Antibody Fv variants against human SH3BGRL

The starting design is an antibody Fv that sits across a group of loops and an adjoining helical surface on the human adapter protein SH3BGRL. All structures and binding effects described here are computed estimates, and it would take experiments to confirm them.

Target sequence: VIRVYIASSSGSTAIKKKQQDVLGFLEANKIGFEEKDIAANEENRKWMRENVPENSRPATGYPLPPQIFNESQYRGDYDAFFEARENNAVYAFLGLTAPPGSKEAEVQAKQQA

Starting design: VH: EVQLVESGAEVKKPGSSVKVSCKASGGPFSVFAISWVRQAPGQGPEWMGSIWPLLGITRYAPKFQGRVTITADDFAGTVYMELSSLRSEDTAMYYCAKDSSGWYEFDYWGKGTTVTVSS VL: QSVLTQPPSVSAAPGQKVTISCSGSSSNIGDQYVSWYQQLPGTAPKLLIYDNNRRPSGIPDRFSGSKSGTSATLGITGLQTGDEANYYCGTWDRSLSQYEVFGGGTKLTVL

Here is the predicted structure of the unmutated complex.
């Protein structure tokens, strides 16, 4: 299952917008996911800090939401999601198989030799 | 370099309230958590609570729940701690401290400000 | 009584080494990261060790931290007179109220 770590009460308009972009995309494409709120739950906050790779952290040291996992496997932050979406590679980014007939499945079929 | 400066020392009467400020400079204010930690004479530090505006997090130690309120003013770059119903046991040095890891690892402390409660 | 127990004092001669213990429980030291703070007389505490055994920039490697079970240890080698201070352990307690706790402190005297 896809898990998206978010801060529901974030004081940042930028963070709120990025979270909505990710969650809205998943909902629109009927991709099952769980929200993990780091503002309400300190265990979620600790887990996210521990499981985002060091090379994916900002200079301040604490990874900022949204952070996207497939089960416990790290997939990326907002910038990685945005790049995947721009390249019609969101299902691959999430570690999922693109639905038959989707634009992403069509692109993948053309790239296989 | 983040710097933290607490407001000046205060002398208060029992039953009153005190509001101490902590002005942050030298970096984006809201990107790290600020905790309030007090230390009575001859005693160890005592965590009172934290605020992290970027993530919308506010937490209070159970001992102070109901008496302490921590707020932030992003425009002023300032965190406030208000402690109500003061008693002589509240006489202490009050510190604001920066927590860059988000896990109560205070990598920078202000110099502290004294609150004295006496009749 | 403090949730985290430290010896009230330790002492050693210059150049020697000393360890300071911090005893807790499964809901704090056993489950969470430990930090250590140095407080020189008349000053604010200063972070020496975080994440059990890591040093912030500017802290010399003669300060070390370790953790085993529900106990943490601060090690100081090559003692200097300037190390004379109070030392506190700190950690987050996961129990009912989930809050930060500090040890009662250990006074280090360098004789």
């Amino acid at each position: 299952v896809i898990r998206v770590y978010i801060a529901s009460s974030s004081g940042s308009t930028a963070i709120k917008k990025k979270q909505q972009d990710v969650l809205g995309f998943l909902e629109a494409n009927k991709i099952g996911f769980e929200e993990k709120d780091i503002a309400a739950n300190e265990e979620n906050r600790k887990w996210m800090r521990e499981n985002v790779p060091e090379n994916s952290r900002p200079a301040t040291g604490y990874p900022l939401p949204p952070q996207i996992f497939n089960e416990s496997q790290y997939r990326g932050d907002y910038d990685a999601f945005f790049e995947a979406r721009e390249n019609n590679a969101v299902y691959a980014f999430l570690g999922l198989t693109a639905p038959p007939g989707s634009k992403e499945a069509e692109v993948q079929a053309k790239q296989q030799a | 370099e983040v710097q933290l400066v607490e407001s000046g020392a205060e002398v208060k009467k029992p039953g009153s309230s005190v509001k101490v400020s902590c002005k942050a400079s030298g970096g984006p204010f809201s990107v790290f958590a600020i905790s309030w930690v007090r230390q009575a004479p001859g005693q160890g530090p005592e965590w009172m609570g934290s605020i992290w505006p970027l993530l919308g997090i506010t937490r209070y130690a159970p001992k102070f729940q109901g008496r302490v309120t921590i707020t932030a003013d992003d425009f002023a770059g300032t965190v406030y701690m208000e402690l109500s119903s003061l008693r002589s046991e509240d006489t202490a040095m009050y510190y604001c401290a920066k927590d860059s890891s988000g896990w109560y690892e205070f990598d920078y402390w202000g110099k502290g400000t004294t609150v004295t409660v006496s009749s | 009584q403090s949730v985290l127990t430290q010896p009230p004092s330790v002492s050693a001669a210059p150049g020697q080494k000393v360890t300071i213990s911090c005893s807790g429980s499964s809901s704090n030291i056993g489950d969470q990261y430990v930090s250590w703070y140095q407080q020189l007389p008349g000053t604010a505490p200063k972070l020496l060790i975080y994440d059990n055994n890591r040093r912030p920039s500017g802290i010399p490697d003669r300060f070390s931290g370790s953790k085993s079970g529900t106990s943490a240890t601060l090690g100081i080698t090559g003692l200097q007179t300037g190390d004379e201070a109070n030392y506190y352990c700190g950690t987050w307690d996961r129990s009912l109220s989930q809050y930060e706790v500090f040890g009662g402190g250990t006074k280090l005297t360098v004789l």

Binder residues carry H: for the heavy chain or L: for the light chain, and target residues have no prefix. Numbering is sequential along each chain and follows no antibody scheme.

CDR-H2 lies against the target's loops, where H:L54 and H:L55 make hydrophobic contacts and the backbone hydrogen bonds to S9, S10 and G11. In CDR-H3, H:W103 rests along the helical residues E42, R45, K46 and R49. Around it, H:R59 forms a salt bridge with E42, while H:E105 and L:D51 both pair with R49. Each mutant is made from and compared with the parent, meaning the best design so far.

The first mutant, H:L54N, puts a polar amide in place of a leucine that lies against I15 and L64. Predicted binding is about the same, and the parent is kept. The asparagine retains the backbone hydrogen bonds to S10 and G11 and still touches I15, though it loses L64 and several other contacts shift. This position may contribute largely through its backbone, which either residue can supply.

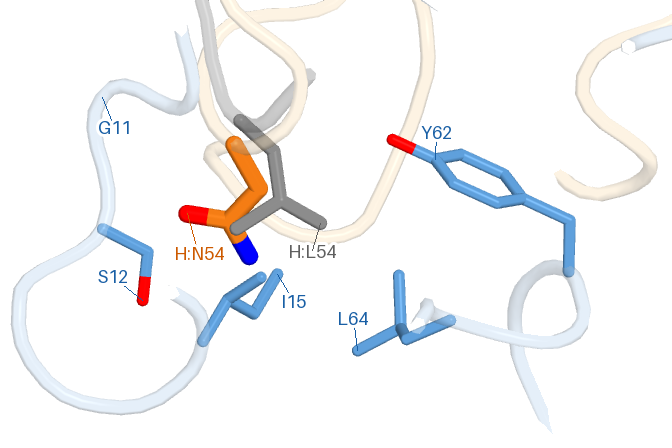
H:L54N beside G11, S12, I15, Y62 and L64, with the old side chain in gray, the new one in orange and target residues in blue. In every panel, a dashed line is a polar contact in that particular model; the text follows the consensus of the predictions, so the two can differ.

L:D51Y replaces the CDR-L2 aspartate that pairs with R49. The mutant is predicted to bind worse and is set aside. Its placement on the target is too uncertain to read contacts from, but tyrosine removes a negative charge and adds bulk, and both probably count against it beside the arginine.

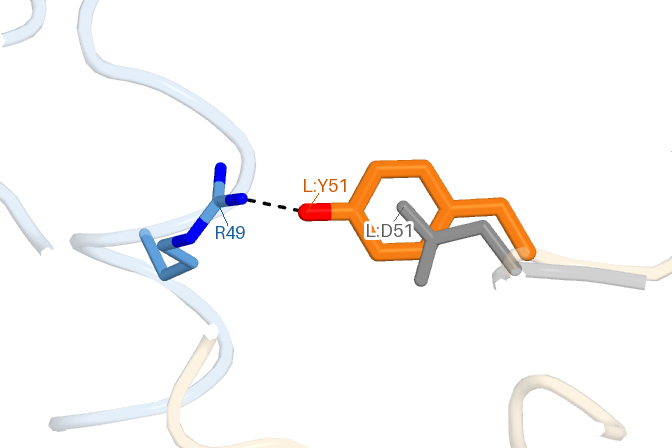
L:D51Y shown with the target's R49.

In CDR-H1, H:V31I adds one carbon to a valine that has no consistent contact with the target. The modelled interaction gets stronger, and this mutant becomes the parent. The isoleucine just reaches T60. A little more nonpolar surface against that loop may help, although so light a contact is only a partial explanation.

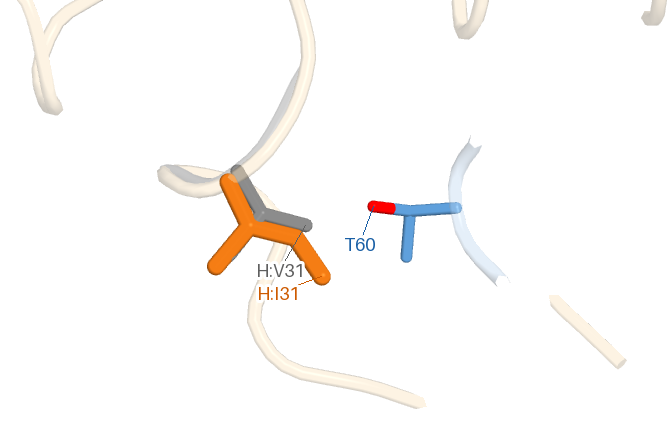
H:V31I shown with the target's T60.

H:I31R then exchanges that isoleucine, at the edge of T60, for a long, positively charged side chain. Predicted binding is much weaker, so isoleucine stays. No reliable pose emerges. One possibility is that this spot accommodates a compact nonpolar group but leaves a bulky charged one without room or a partner.

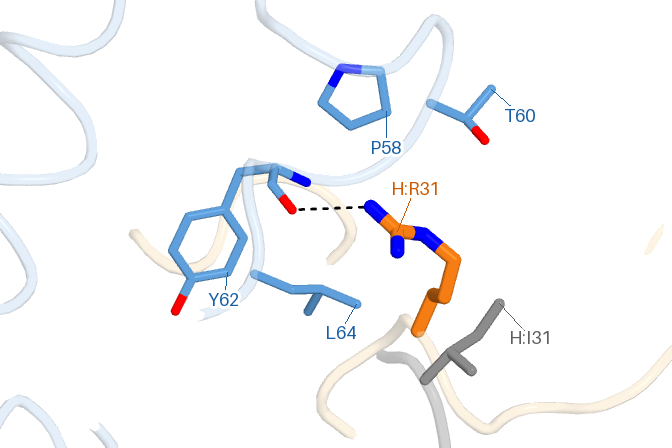
H:I31R with target residues P58, T60, Y62 and L64.

H:R59M alters a CDR-H2 arginine that hydrogen bonds to the backbone of A39 and both lies against E42 and pairs with its charge. The mutant scores far below the parent and is dropped. The complex cannot be modelled with confidence. Methionine is long and flexible like arginine, but it is neutral and its side chain donates no hydrogen bond, which suggests that shape alone is insufficient beside E42.

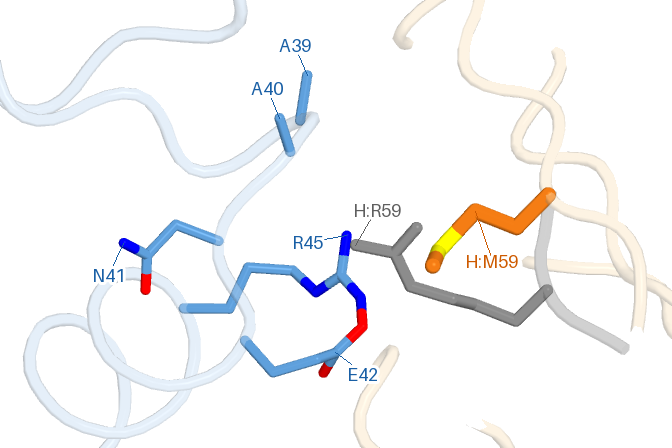
H:R59M with target residues A39, A40, N41, E42 and R45.

In CDR-L3, L:W92K puts lysine in place of a tryptophan that rests against E42. This edit is predicted to be very harmful and is not kept. Although lysine could in principle pair with the glutamate, the mutant has no dependable binding geometry. The broad ring probably provides packing, against the target or within the Fv, that a slender charged chain cannot replace.

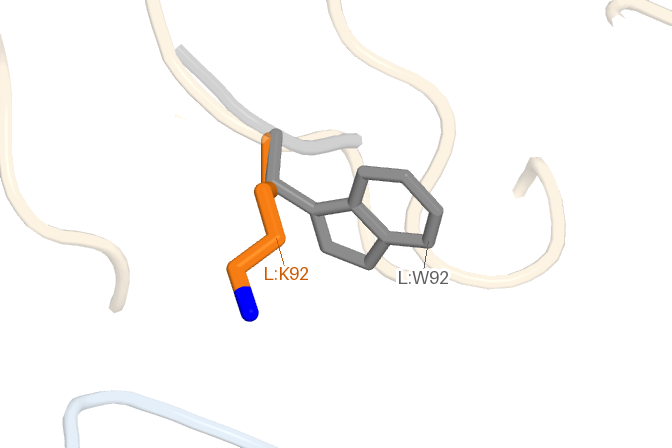
L:W92K, with the parent superimposed on the mutant's pose.

H:R59K returns to the arginine that contacts A39 and E42, this time substituting lysine. The mutant is predicted to bind better and takes over as parent. The lysine lies against E42, without the hydrogen bond to A39 or, in this model, a salt bridge. Elsewhere, H:F32 meets G61, H:W52 meets R45 and the H:L55 backbone bonds to S9, while the backbone bonds to G11 and the contact of H:I57 with R45 disappear. Together with the methionine result, this suggests that positive charge matters here and that a smaller charged group lets the neighboring loops settle differently.

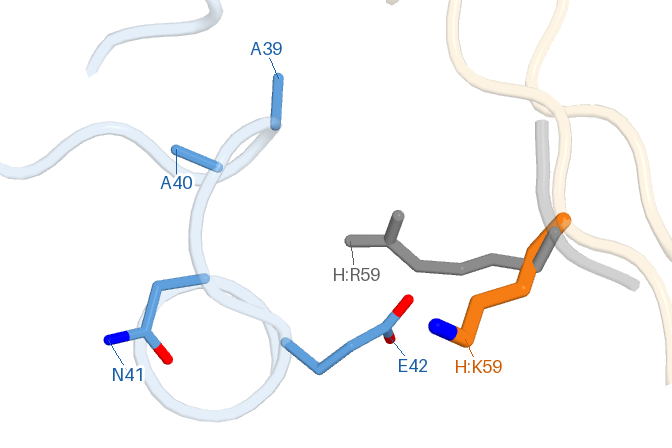
H:R59K with target residues A39, A40, N41 and E42.

L:R94N and L:Q98V are made together in CDR-L3, where the arginine grazes E43 and the glutamine grazes E42. The modelled interaction gets much weaker, and neither edit is carried forward. There is no trustworthy pose to inspect. Losing a positive charge near two glutamates could be costly, and a branched valine could disturb the loop, but the two effects cannot be separated.

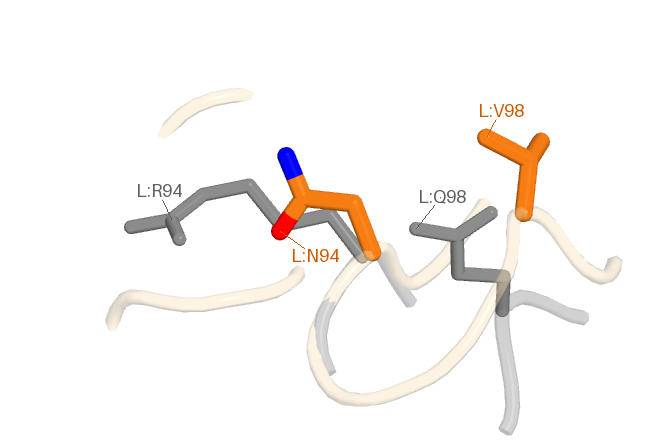
L:R94N and L:Q98V, with the parent superimposed on the mutant's pose.

Another pair, L:Q32D and L:Q98A, changes a CDR-L1 glutamine that brushes E43 and K46 along with the glutamine near E42. This mutant scores above the parent and replaces it. L:D32 forms a salt bridge with K46, while L:A98 remains in marginal contact with E42. H:W103 gains contact with R45, and L:R94 pairs with E43, though it also comes near the like charge of K46. The new charge pairs are a plausible reason for the gain, but neither edit is tested alone.

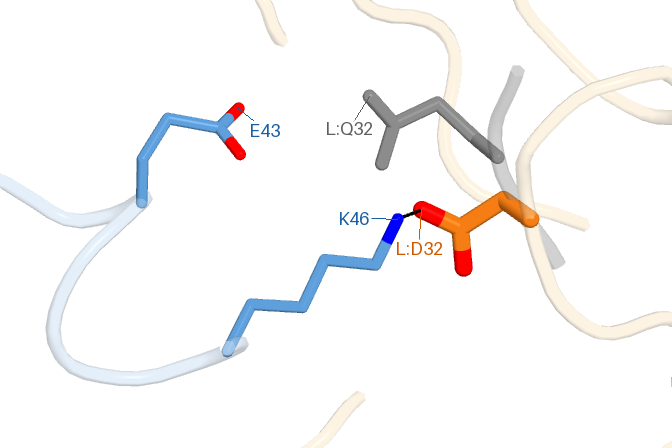
L:Q32D with target residues E43 and K46.

L:D51T revisits the aspartate that forms a salt bridge with R49, now with a small neutral replacement. Predicted binding is weaker, and the aspartate is retained. Threonine still hydrogen bonds to R49 but cannot complement its charge. The bond from L:Y33 to E50 is lost too, as is a salt bridge that H:K59 makes with E42 in the current parent. Since a small and a large neutral residue both fall short, the negative charge is probably what counts.

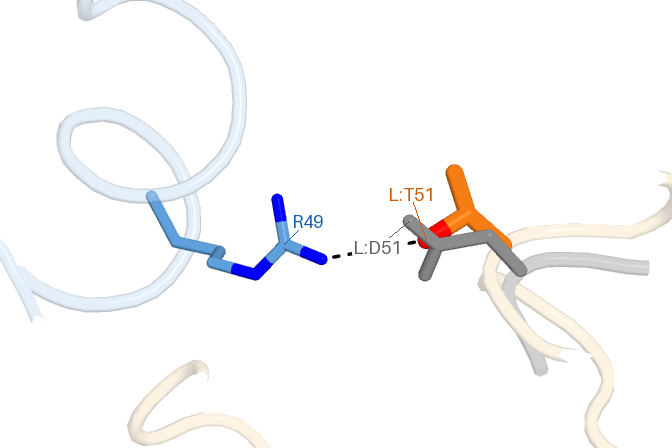
L:D51T shown with the target's R49.

H:W103Y puts a smaller aromatic ring in place of the CDR-H3 tryptophan that spans R45, K46 and R49. The mutant is predicted to bind far worse, leaving the parent unchanged. Its position on the target is uncertain, so its apparent neighbors mean little. Tryptophan's double ring can cover the long hydrocarbon portions of arginine and lysine and interact with their positive ends, and tyrosine may be too small to do so across this patch.

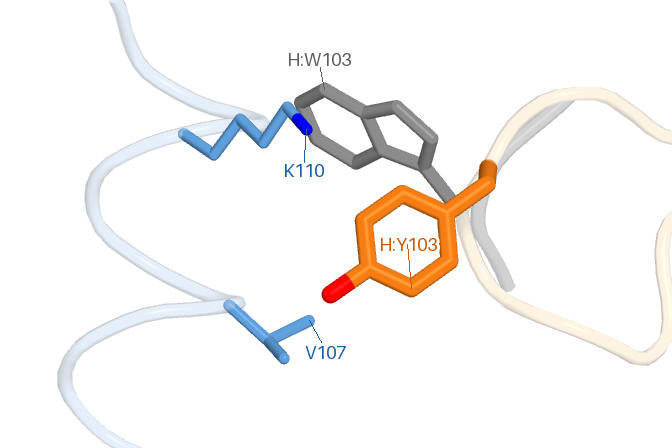
H:W103Y with target residues V107 and K110, the parent superimposed on the mutant's pose.

In CDR-L1, L:Y33H changes a tyrosine that lies against E50 and hydrogen bonds to it. The edit is predicted to be harmful and is left out. Histidine keeps both contacts, so the local picture does not explain the result. However, the salt bridges from H:K59 to E42 and from L:D51 to R49 are lost, along with a backbone bond between H:S100 and Y62, and L:D32 approaches the like charge of E50. The shorter side chain may hold E50 at the cost of shifting the wider interface.

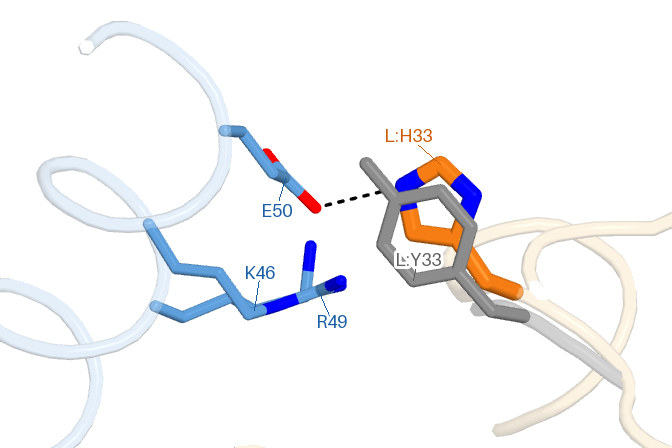
L:Y33H with target residues K46, R49 and E50.

L:D32Q with L:A98D restores glutamine in place of the aspartate paired with K46 and puts an acid where alanine lightly touches E42. The combination scores far below the parent and is discarded. It yields no well-defined complex. Earlier parents dock with glutamine at L:32, so repulsion between the new aspartate and E42 may add to the loss of the salt bridge, but the share of each edit is unknown.

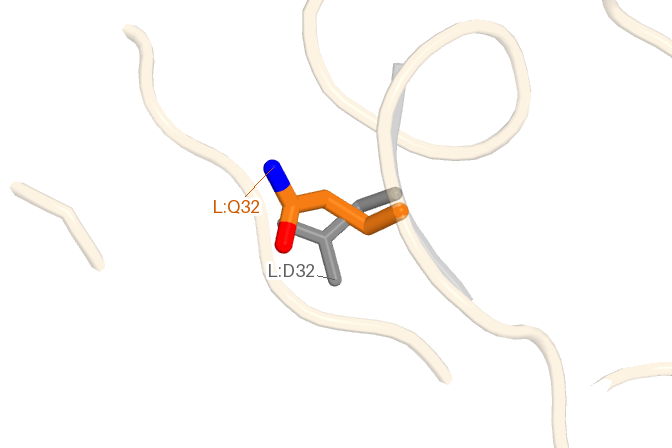
L:D32Q, with the parent superimposed on the mutant's pose.

H:W52Y with L:D32Q shrinks the CDR-H2 tryptophan that contacts R45 and Y62 and again removes the acidic partner of K46. Predicted binding is much weaker, and the parent stands. The pose is too doubtful to assign new contacts. Reduced aromatic coverage and the missing charge pair could both contribute, and H:W52Y is not tested alone.

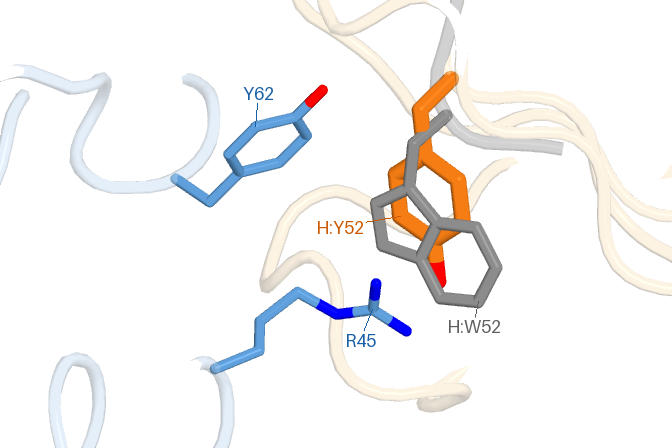
H:W52Y with target residues R45 and Y62.

The best design in the series carries H:V31I, H:R59K, L:Q32D and L:Q98A. It is predicted to bind far better than the starting design, and its interface is modelled with confidence.

Final design: VH: EVQLVESGAEVKKPGSSVKVSCKASGGPFSIFAISWVRQAPGQGPEWMGSIWPLLGITKYAPKFQGRVTITADDFAGTVYMELSSLRSEDTAMYYCAKDSSGWYEFDYWGKGTTVTVSS VL: QSVLTQPPSVSAAPGQKVTISCSGSSSNIGDDYVSWYQQLPGTAPKLLIYDNNRRPSGIPDRFSGSKSGTSATLGITGLQTGDEANYYCGTWDRSLSAYEVFGGGTKLTVL

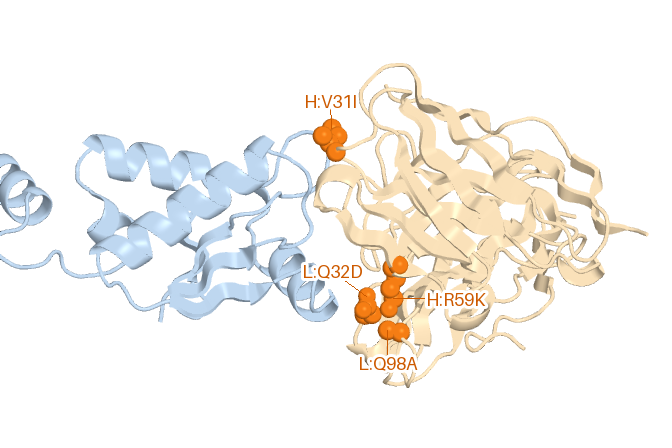
The whole final complex, with SH3BGRL in pale blue, the binder in pale orange and the side chains that differ from the start as orange spheres.

Against the helical surface of SH3BGRL, the predictions favor large aromatic residues surrounded by complementary charges. They prefer tryptophan at H:103 across R45, K46 and R49, tryptophan at L:92 against E42, and tyrosine at L:33 beside E50. R49 is best met by an acid at L:51, and E42 by a positive residue at H:59, with lysine ahead of arginine. Aspartate at L:32, arginine at L:94, alanine at L:98 and tryptophan at H:52 also belong to the favored design, although their support comes only from paired edits.

Against the target's loops, the models favor isoleucine at H:31 near T60 and retain the CDR-H2 backbone bonds to S9 and S10, with either leucine or asparagine tolerated at H:54. The changes they argue against are smaller or nonaromatic replacements for the interface aromatics, neutral residues at L:51 or H:59, arginine at H:31 and, more tentatively, an acid at L:98 next to E42.